Substitutions in a minibinder against a STAS/SEC14 domain-containing protein

The target was a STAS/SEC14 domain-containing protein from Aurantimonas coralicida.

Target sequence: MFKEVPVEGENVIGFECSGTLTKADLEGLHAVLDVKLERMHKPSLVIFMEDFESYEDASAVLADVRIDMKHHDDLARVAVVANKVWLKWGTSLADLFTGADLKSFDPGDRDAALRWARGGS

Starting minibinder sequence: SISEEEFEERLLRILDRMMRKGKEMGEEAYREAVPEALPIATFLYRMYLEEQRGERGERERERERERN

Modelled complex:
């Protein structure tokens, strides 16, 4: 399940995911992101994935990738507070993005992720 | 070159095969396959987009060779 979460910071969007993500979940997230991007100039994105378990099927995976491909140049930074699996892939995913800086953070490092997304080091 | 829509259909079939095969092999194999599906799909999509740019660059280089 995806939901938008309130986060402190100028020009930062927060999402939280948990359990098994469906195609409908990712399409709902994409719709929220599109609305935000109409009103924000090159915002940063923070995704809290600590409770993420899986994708329901291949269509959910493709829906996630579609968001990344369509909007990777629309974002300044993308911070992921990952589970153990995402820490393994973080460096490889960063090499695939061209427009946005991507960084993974350990489970529980939400404050560090938010500081980095806002422009910190 | 193929359209983005056709590419996405092919990508979906690849991902569906991977995830269904993992599920048939058991819950642990499925859980290992799902994390791999995302970076694989991302990599293939990026390669497709870069290939579209490369084809334009090659055409421009070919025109330069014709002028020599």
């Amino acid at each position: 399940m995806f939901k938008e979460v309130p986060v402190e910071g100028e020009n930062v969007i927060g999402f939280e995911c948990s359990g098994t993500l469906t195609k409908a979940d990712l399409e709902g997230l994409h719709a929220v992101l599109d609305v935000k991007l109409e009103r924000m100039h090159k915002p940063s994105l923070v995704i809290f994935m600590e409770d993420f378990e899986s994708y329901e099927d291949a269509s959910a995976v493709l829906a996630d990738v579609r968001i990344d491909m369509k909007h990777h140049d629309d974002l300044a930074r993308v911070a992921v507070v990952a589970n153990k699996v995402w820490l393994k892939w973080g460096t490889s995913l960063a090499d695939l993005f061209t427009g946005a800086d991507l960084k993974s953070f350990d489970p529980g490092d939400r404050d560090a992720a938010l500081r980095w997304a806002r422009g910190g080091s | 070159s193929i359209s983005e829509e056709e590419f996405e259909e092919r990508l979906l079939r690849i991902l569906d095969r991977m995830m269904r095969k993992g599920k048939e092999m058991g819950e642990e194999a499925y859980r290992e396959a799902v994390p791999e599906a995302l970076p694989i799909a991302t990599f293939l999509y990026r390669m497709y987009l870069e290939e579209q740019r490369g084809e334009r660059g090659e055409r421009e280089r070919e025109r330069e060779r014709e002028r020599n």

All structures and outcomes below were predicted by computation, and none was tested experimentally.

In the starting binder, the substitutions L15->K and P39->V were predicted to reduce binding. L15, on the first helix, had rested against target A58 and V61, while P39, on the second, had only grazed target W89, L93 and L96. The mutant could not be placed reliably on the target. Burying a charged lysine against nonpolar side chains was a plausible cause, and the starting design remained the baseline.

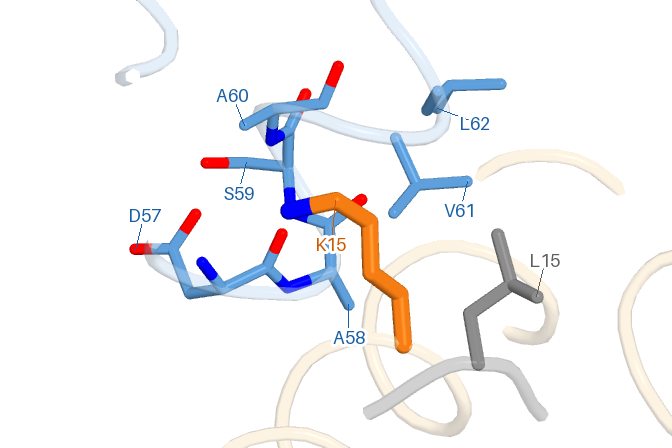
L15->K near target A58, V61 and L62, overlaid on the earlier pose, with the old side chain gray, the new one orange and target residues blue. Here and below, any dashes link polar atoms that lie close in one sampled model; the text counts only contacts that most of the models share.

With L38->F and P39->V in place, the binder was predicted to outperform the baseline by a wide margin. L38 had packed against target D64, whereas the larger phenylalanine also reached target Y55, V61, V65 and L93, apparently filling a mostly hydrophobic hollow. V39 settled against target L96, and replacing a proline may have regularized the helix. Binder E4 also gained a salt bridge to target K70. Neither substitution could be credited alone, although valine at 39 was evidently compatible with a good pose. Both were carried into the new baseline.

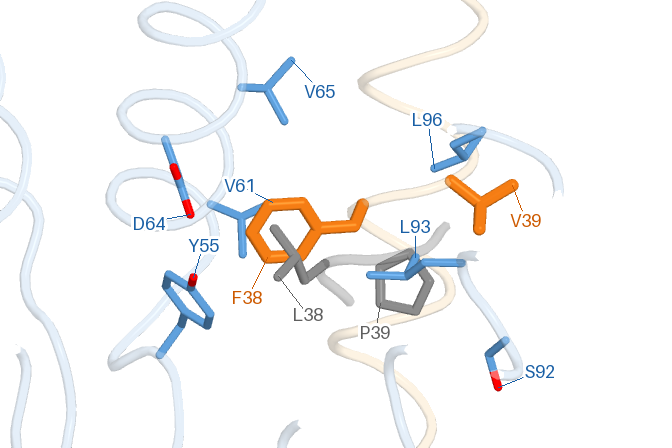
L38->F and P39->V with target Y55, V61, D64, V65, L93 and L96.

When E32->V and R46->Y were made, predicted recognition of the target deteriorated. E32 had hardly touched target K88, and the valine found no lasting partner. R46 had lain against target M69 and L96 and hydrogen-bonded to the L96 backbone, all of which the tyrosine exchanged for packing on target F97. Binder K23 and Y30 also lost their hydrogen bonds to the target loop containing Y55 and E56. The added hydrophobic contact seemingly did not repay these polar losses, and the pair was discarded.

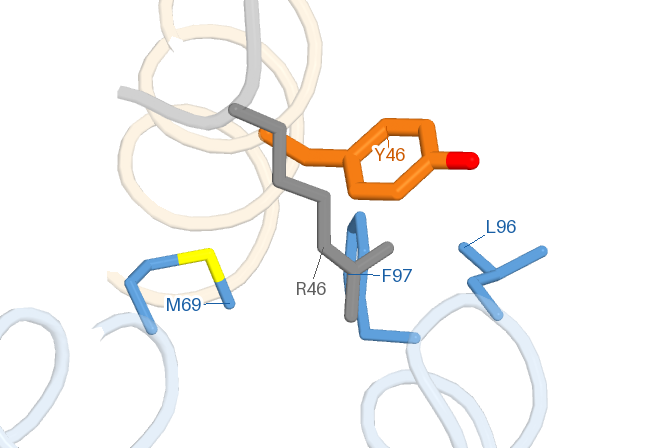
R46->Y with target M69, L96 and F97.

The predicted effect of R31->Y and A41->V was to weaken binding greatly. The tyrosine kept the backbone hydrogen bond that R31 had made to target W89 and added packing on target V85 and W89. Residue 41 met target V65 as either alanine or valine. Although binder Y30 lost its hydrogen bond to target E56, the contacts did not account for so large a decline. A branched valine may have crowded the space beside V65, but the two substitutions were not separated.

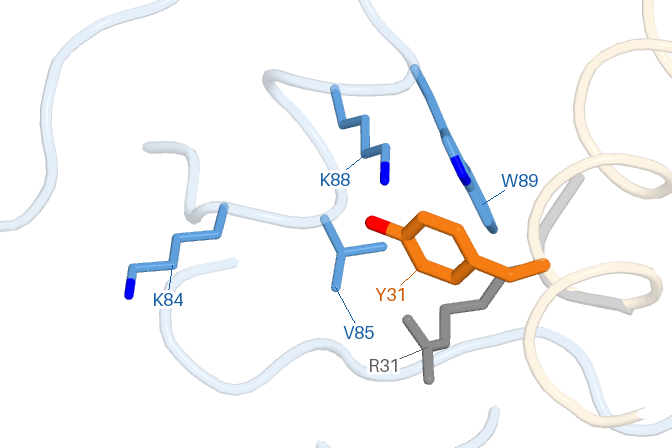
R31->Y with target V85, K88 and W89.

With L11->A and L12->M, the modelled hold on the target loosened. Both first-helix positions kept their partners, target L62 for residue 11 and target A58, S59 and L62 for residue 12. The contacts therefore offered no clear explanation, though a small alanine and a flexible methionine may have covered this patch less snugly than the leucines. The baseline was retained.

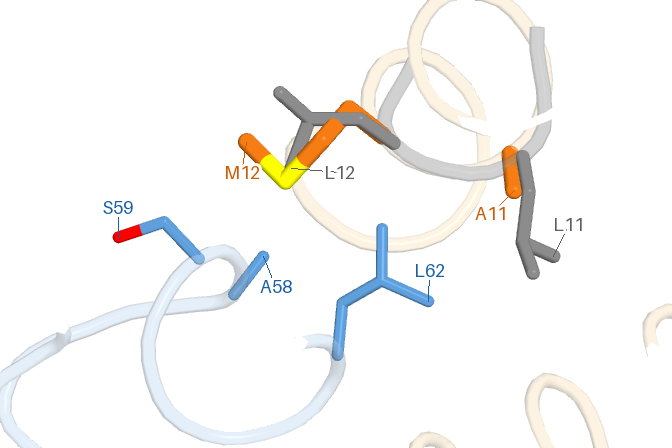
L11->A and L12->M with target A58, S59 and L62.

In predicted binding, the E8->R mutant was severely impaired. E8, on the first helix, had formed a salt bridge with target R66. The arginine still lay against R66, but now brought positive charge next to positive charge, and the nearby bridge from binder E4 to target K70 disappeared. Because this substitution was made alone, it gave good grounds to infer that position 8 needed to complement the target's charge.

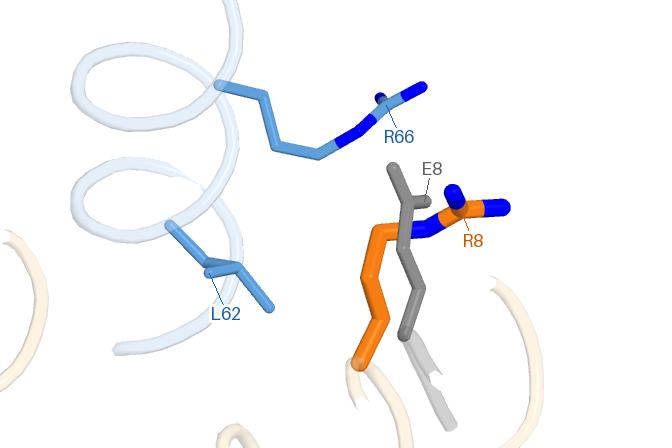
E8->R with target L62 and R66.

In the same baseline, V34->W and A41->Q were predicted to reduce binding sharply. V34 had packed against target Y55 and W89, and A41 against target V65, but the mutant yielded no dependable pose. Both substitutions added bulk to the contact face of the second helix, so steric crowding was a reasonable inference. Either could have been responsible, although both mutants that enlarged residue 41 had now fared very poorly.

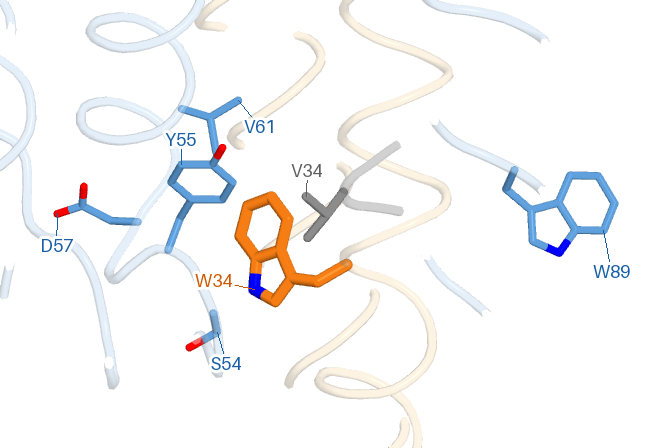
V34->W with target Y55, V61 and W89.

With L11->A and A37->R in place, the binder was predicted to fall far short of the baseline. L11 had covered target L62, and A37, on the second helix, had just brushed target V61. No trustworthy arrangement of the complex emerged. Since the earlier mutant carrying L11->A had kept its pose, suspicion fell on the long, charged arginine, which may have had no room beside V61.

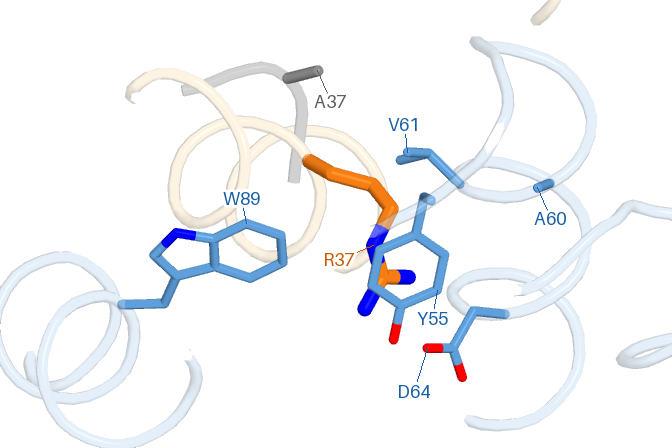
A37->R near target Y55, V61 and D64, overlaid on the earlier pose.

When P35->A was made, predicted recognition improved. Proline and alanine both packed on target W89, so the difference lay mainly around them. Binder R31 gained packing on target V85 and W86, and binder E32 on W89, while binder V34 moved off W89. Proline lacks the amide hydrogen needed for helical hydrogen bonding, and alanine probably let this stretch of the second helix sit better against the tryptophans. This mutant became the baseline.

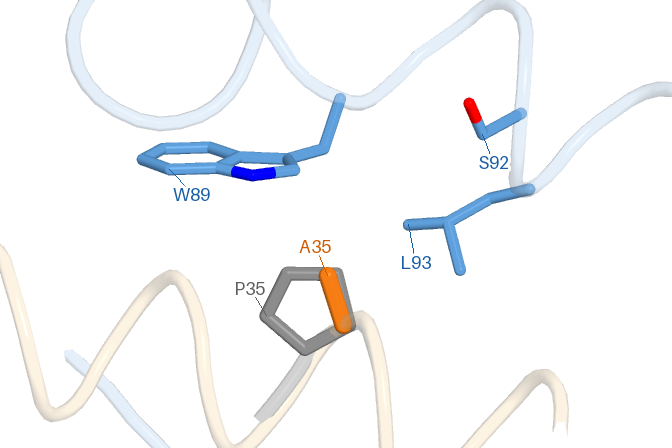
P35->A with target W89, S92 and L93.

What F38->N did to predicted binding was weaken it. The phenylalanine had packed among target Y55, V61, D64 and V65, whereas the asparagine offered only a hydrogen bond to D64. Binder V39 gained contact with target W89 and L93, but this did not rescue the mutant. The result suggested that filling the hollow with a large nonpolar group mattered more than pairing with the acid at its edge, and F38 was kept.

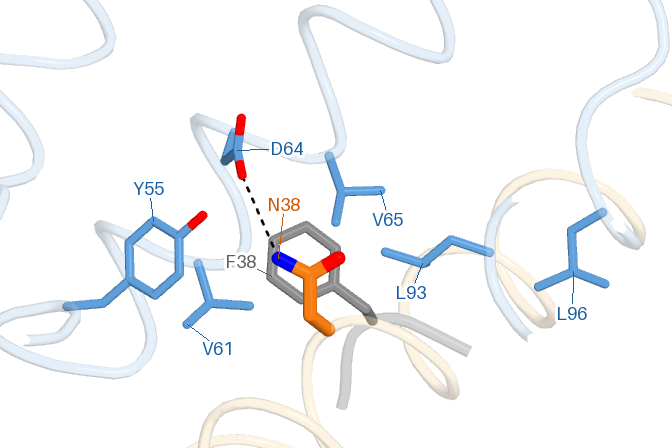
F38->N with target Y55, V61, D64 and V65.

With K21->E, the computed hold on the target loosened considerably. Neither side chain at this first-helix position made lasting contact with the target, so direct contacts did not explain the outcome. Elsewhere, binder R31 left target V85, binder E32 left target W89, and the hydrogen bond from binder R46 moved from the backbone of target L96 to that of F97. The charge reversal may have acted indirectly, through the binder's own structure or longer-range electrostatics.

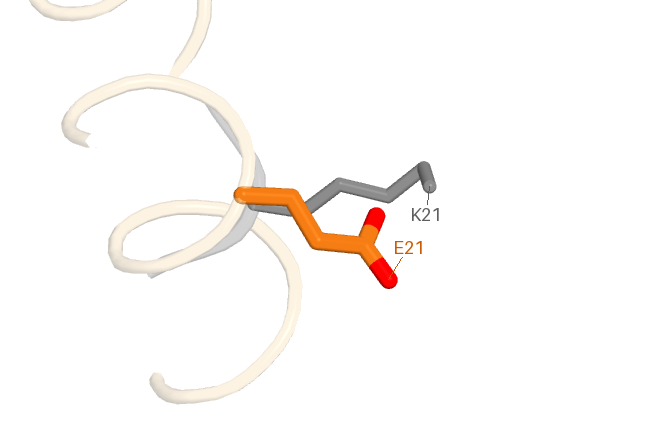
K21->E, with no target residue close enough to be drawn.

In terms of predicted binding, the V34->A mutant was essentially unchanged. The valine had packed on target Y55 and W86, while the alanine only skimmed target S54, Y55 and V61. Binder L15 gained contact with target V61 and binder Y30 with target S54, perhaps offsetting the loss. The bridge from binder E4 to target K70 also vanished without evident cost. Position 34 thus tolerated a smaller residue, but the baseline kept its valine.

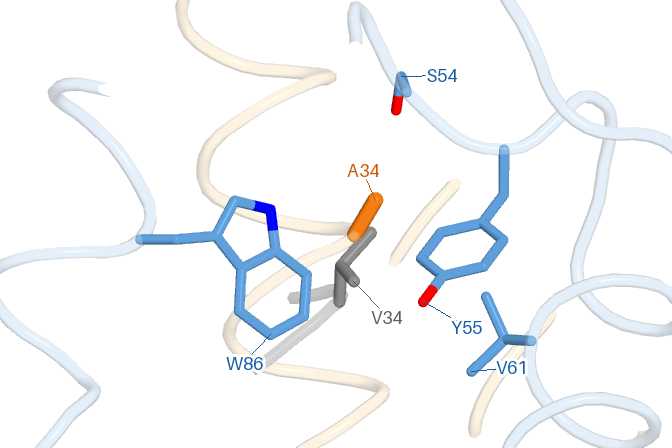
V34->A with target S54, Y55, V61 and W86.

In this binder, E4->L and E28->P were predicted to reduce binding. E4, on the first helix, had formed a salt bridge with target K70, and E28, on the second, with target K88. Neither replacement kept steady contact, although binder E32 took over the pairing with K88. As the K70 bridge had just appeared dispensable, the loss of E28 or strain from the proline seemed the likelier cause, but neither was isolated.

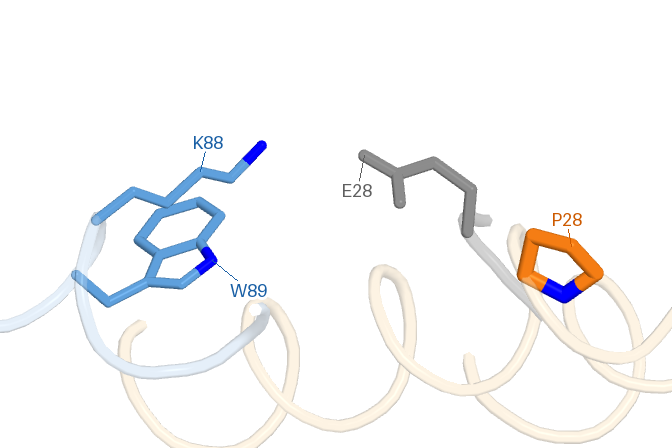
E28->P with target K88 and W89.

With V34->A and I40->L in place, the binder was predicted to roughly match the baseline. Alanine again gave up the valine's packing on target Y55 and W86 for glancing contacts, and binder A35 picked up W86. Residue 40 did not engage the target as either isoleucine or leucine. The resemblance to V34->A alone suggested that this conservative exchange was neutral, and the pair was not adopted.

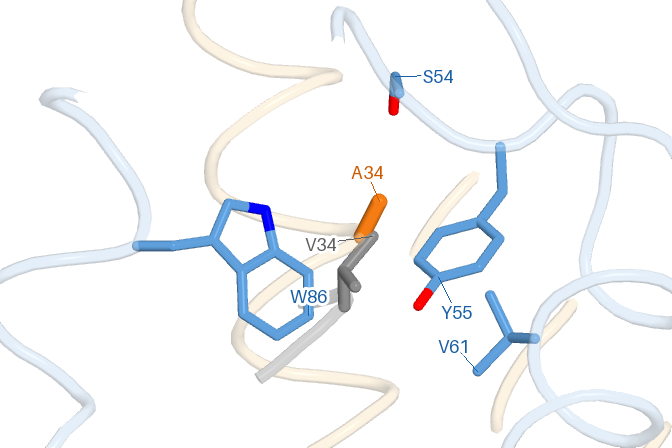
V34->A with target S54, Y55, V61 and W86.

When E24->K and E27->P were made, predicted recognition continued much as before. These positions, on the first and second helices near the turn between them, had no persistent target contact before or after. A charge reversal and a proline were apparently tolerated here, the latter perhaps because it lay near the start of a helix. The baseline stood.

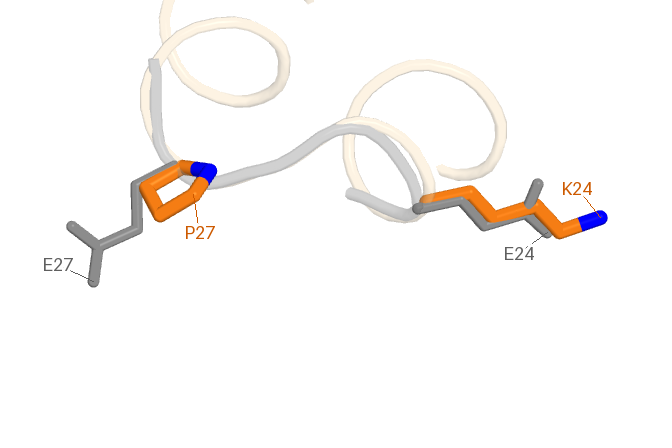
E24->K and E27->P, with no target residue close enough to be drawn.

The effect of I2->M was to leave predicted binding about as it was. Residue 2 lay in the binder's N-terminal loop, where neither hydrophobic side chain formed a stable contact with the target, and the substitution was not kept.

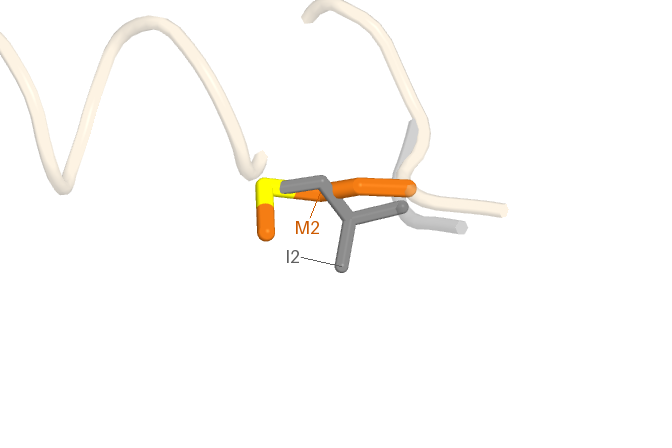
I2->M, with no target residue close enough to be drawn.

The best design overall carried P35->A, L38->F and P39->V. It had a confidently modelled interface and was predicted to bind far better than the starting design.

Final minibinder sequence: SISEEEFEERLLRILDRMMRKGKEMGEEAYREAVAEAFVIATFLYRMYLEEQRGERGERERERERERN

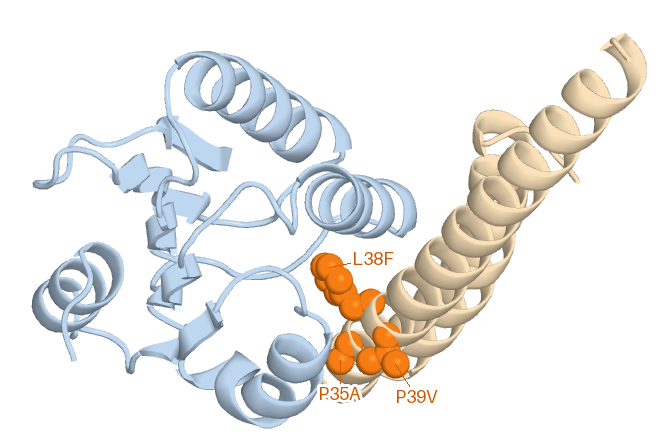
The final complex, with the target pale blue, the binder pale orange and the side chains that differ from the start shown as orange spheres.

Taken together, the predictions favored a hydrophobic contact face centered on a large aromatic residue at binder position 38, against target Y55, V61, D64 and V65. Around it, they favored alanine at 35 against target W89, valine at 39 against target L96, valine or alanine at 34, and alanines at 37 and 41. On the first helix, the best design kept leucines at 11, 12 and 15, with L11, L12 and M19 covering the target surface around A58, V61 and L62. Binder Y45 and L49 covered target M69.

At the margins, the predictions favored glutamate at binder position 8 opposite target R66 and, less certainly, glutamate at 28 opposite target K88, along with hydrogen bonds from binder Y30 and R46 to the target backbone. They disfavored positive charge at 8, a small polar residue at 38, proline at 35 and glutamate at 21, even though that position lay outside the interface. Paired substitutions further suggested avoiding lysine at 15 and added bulk at 34, 37 and 41.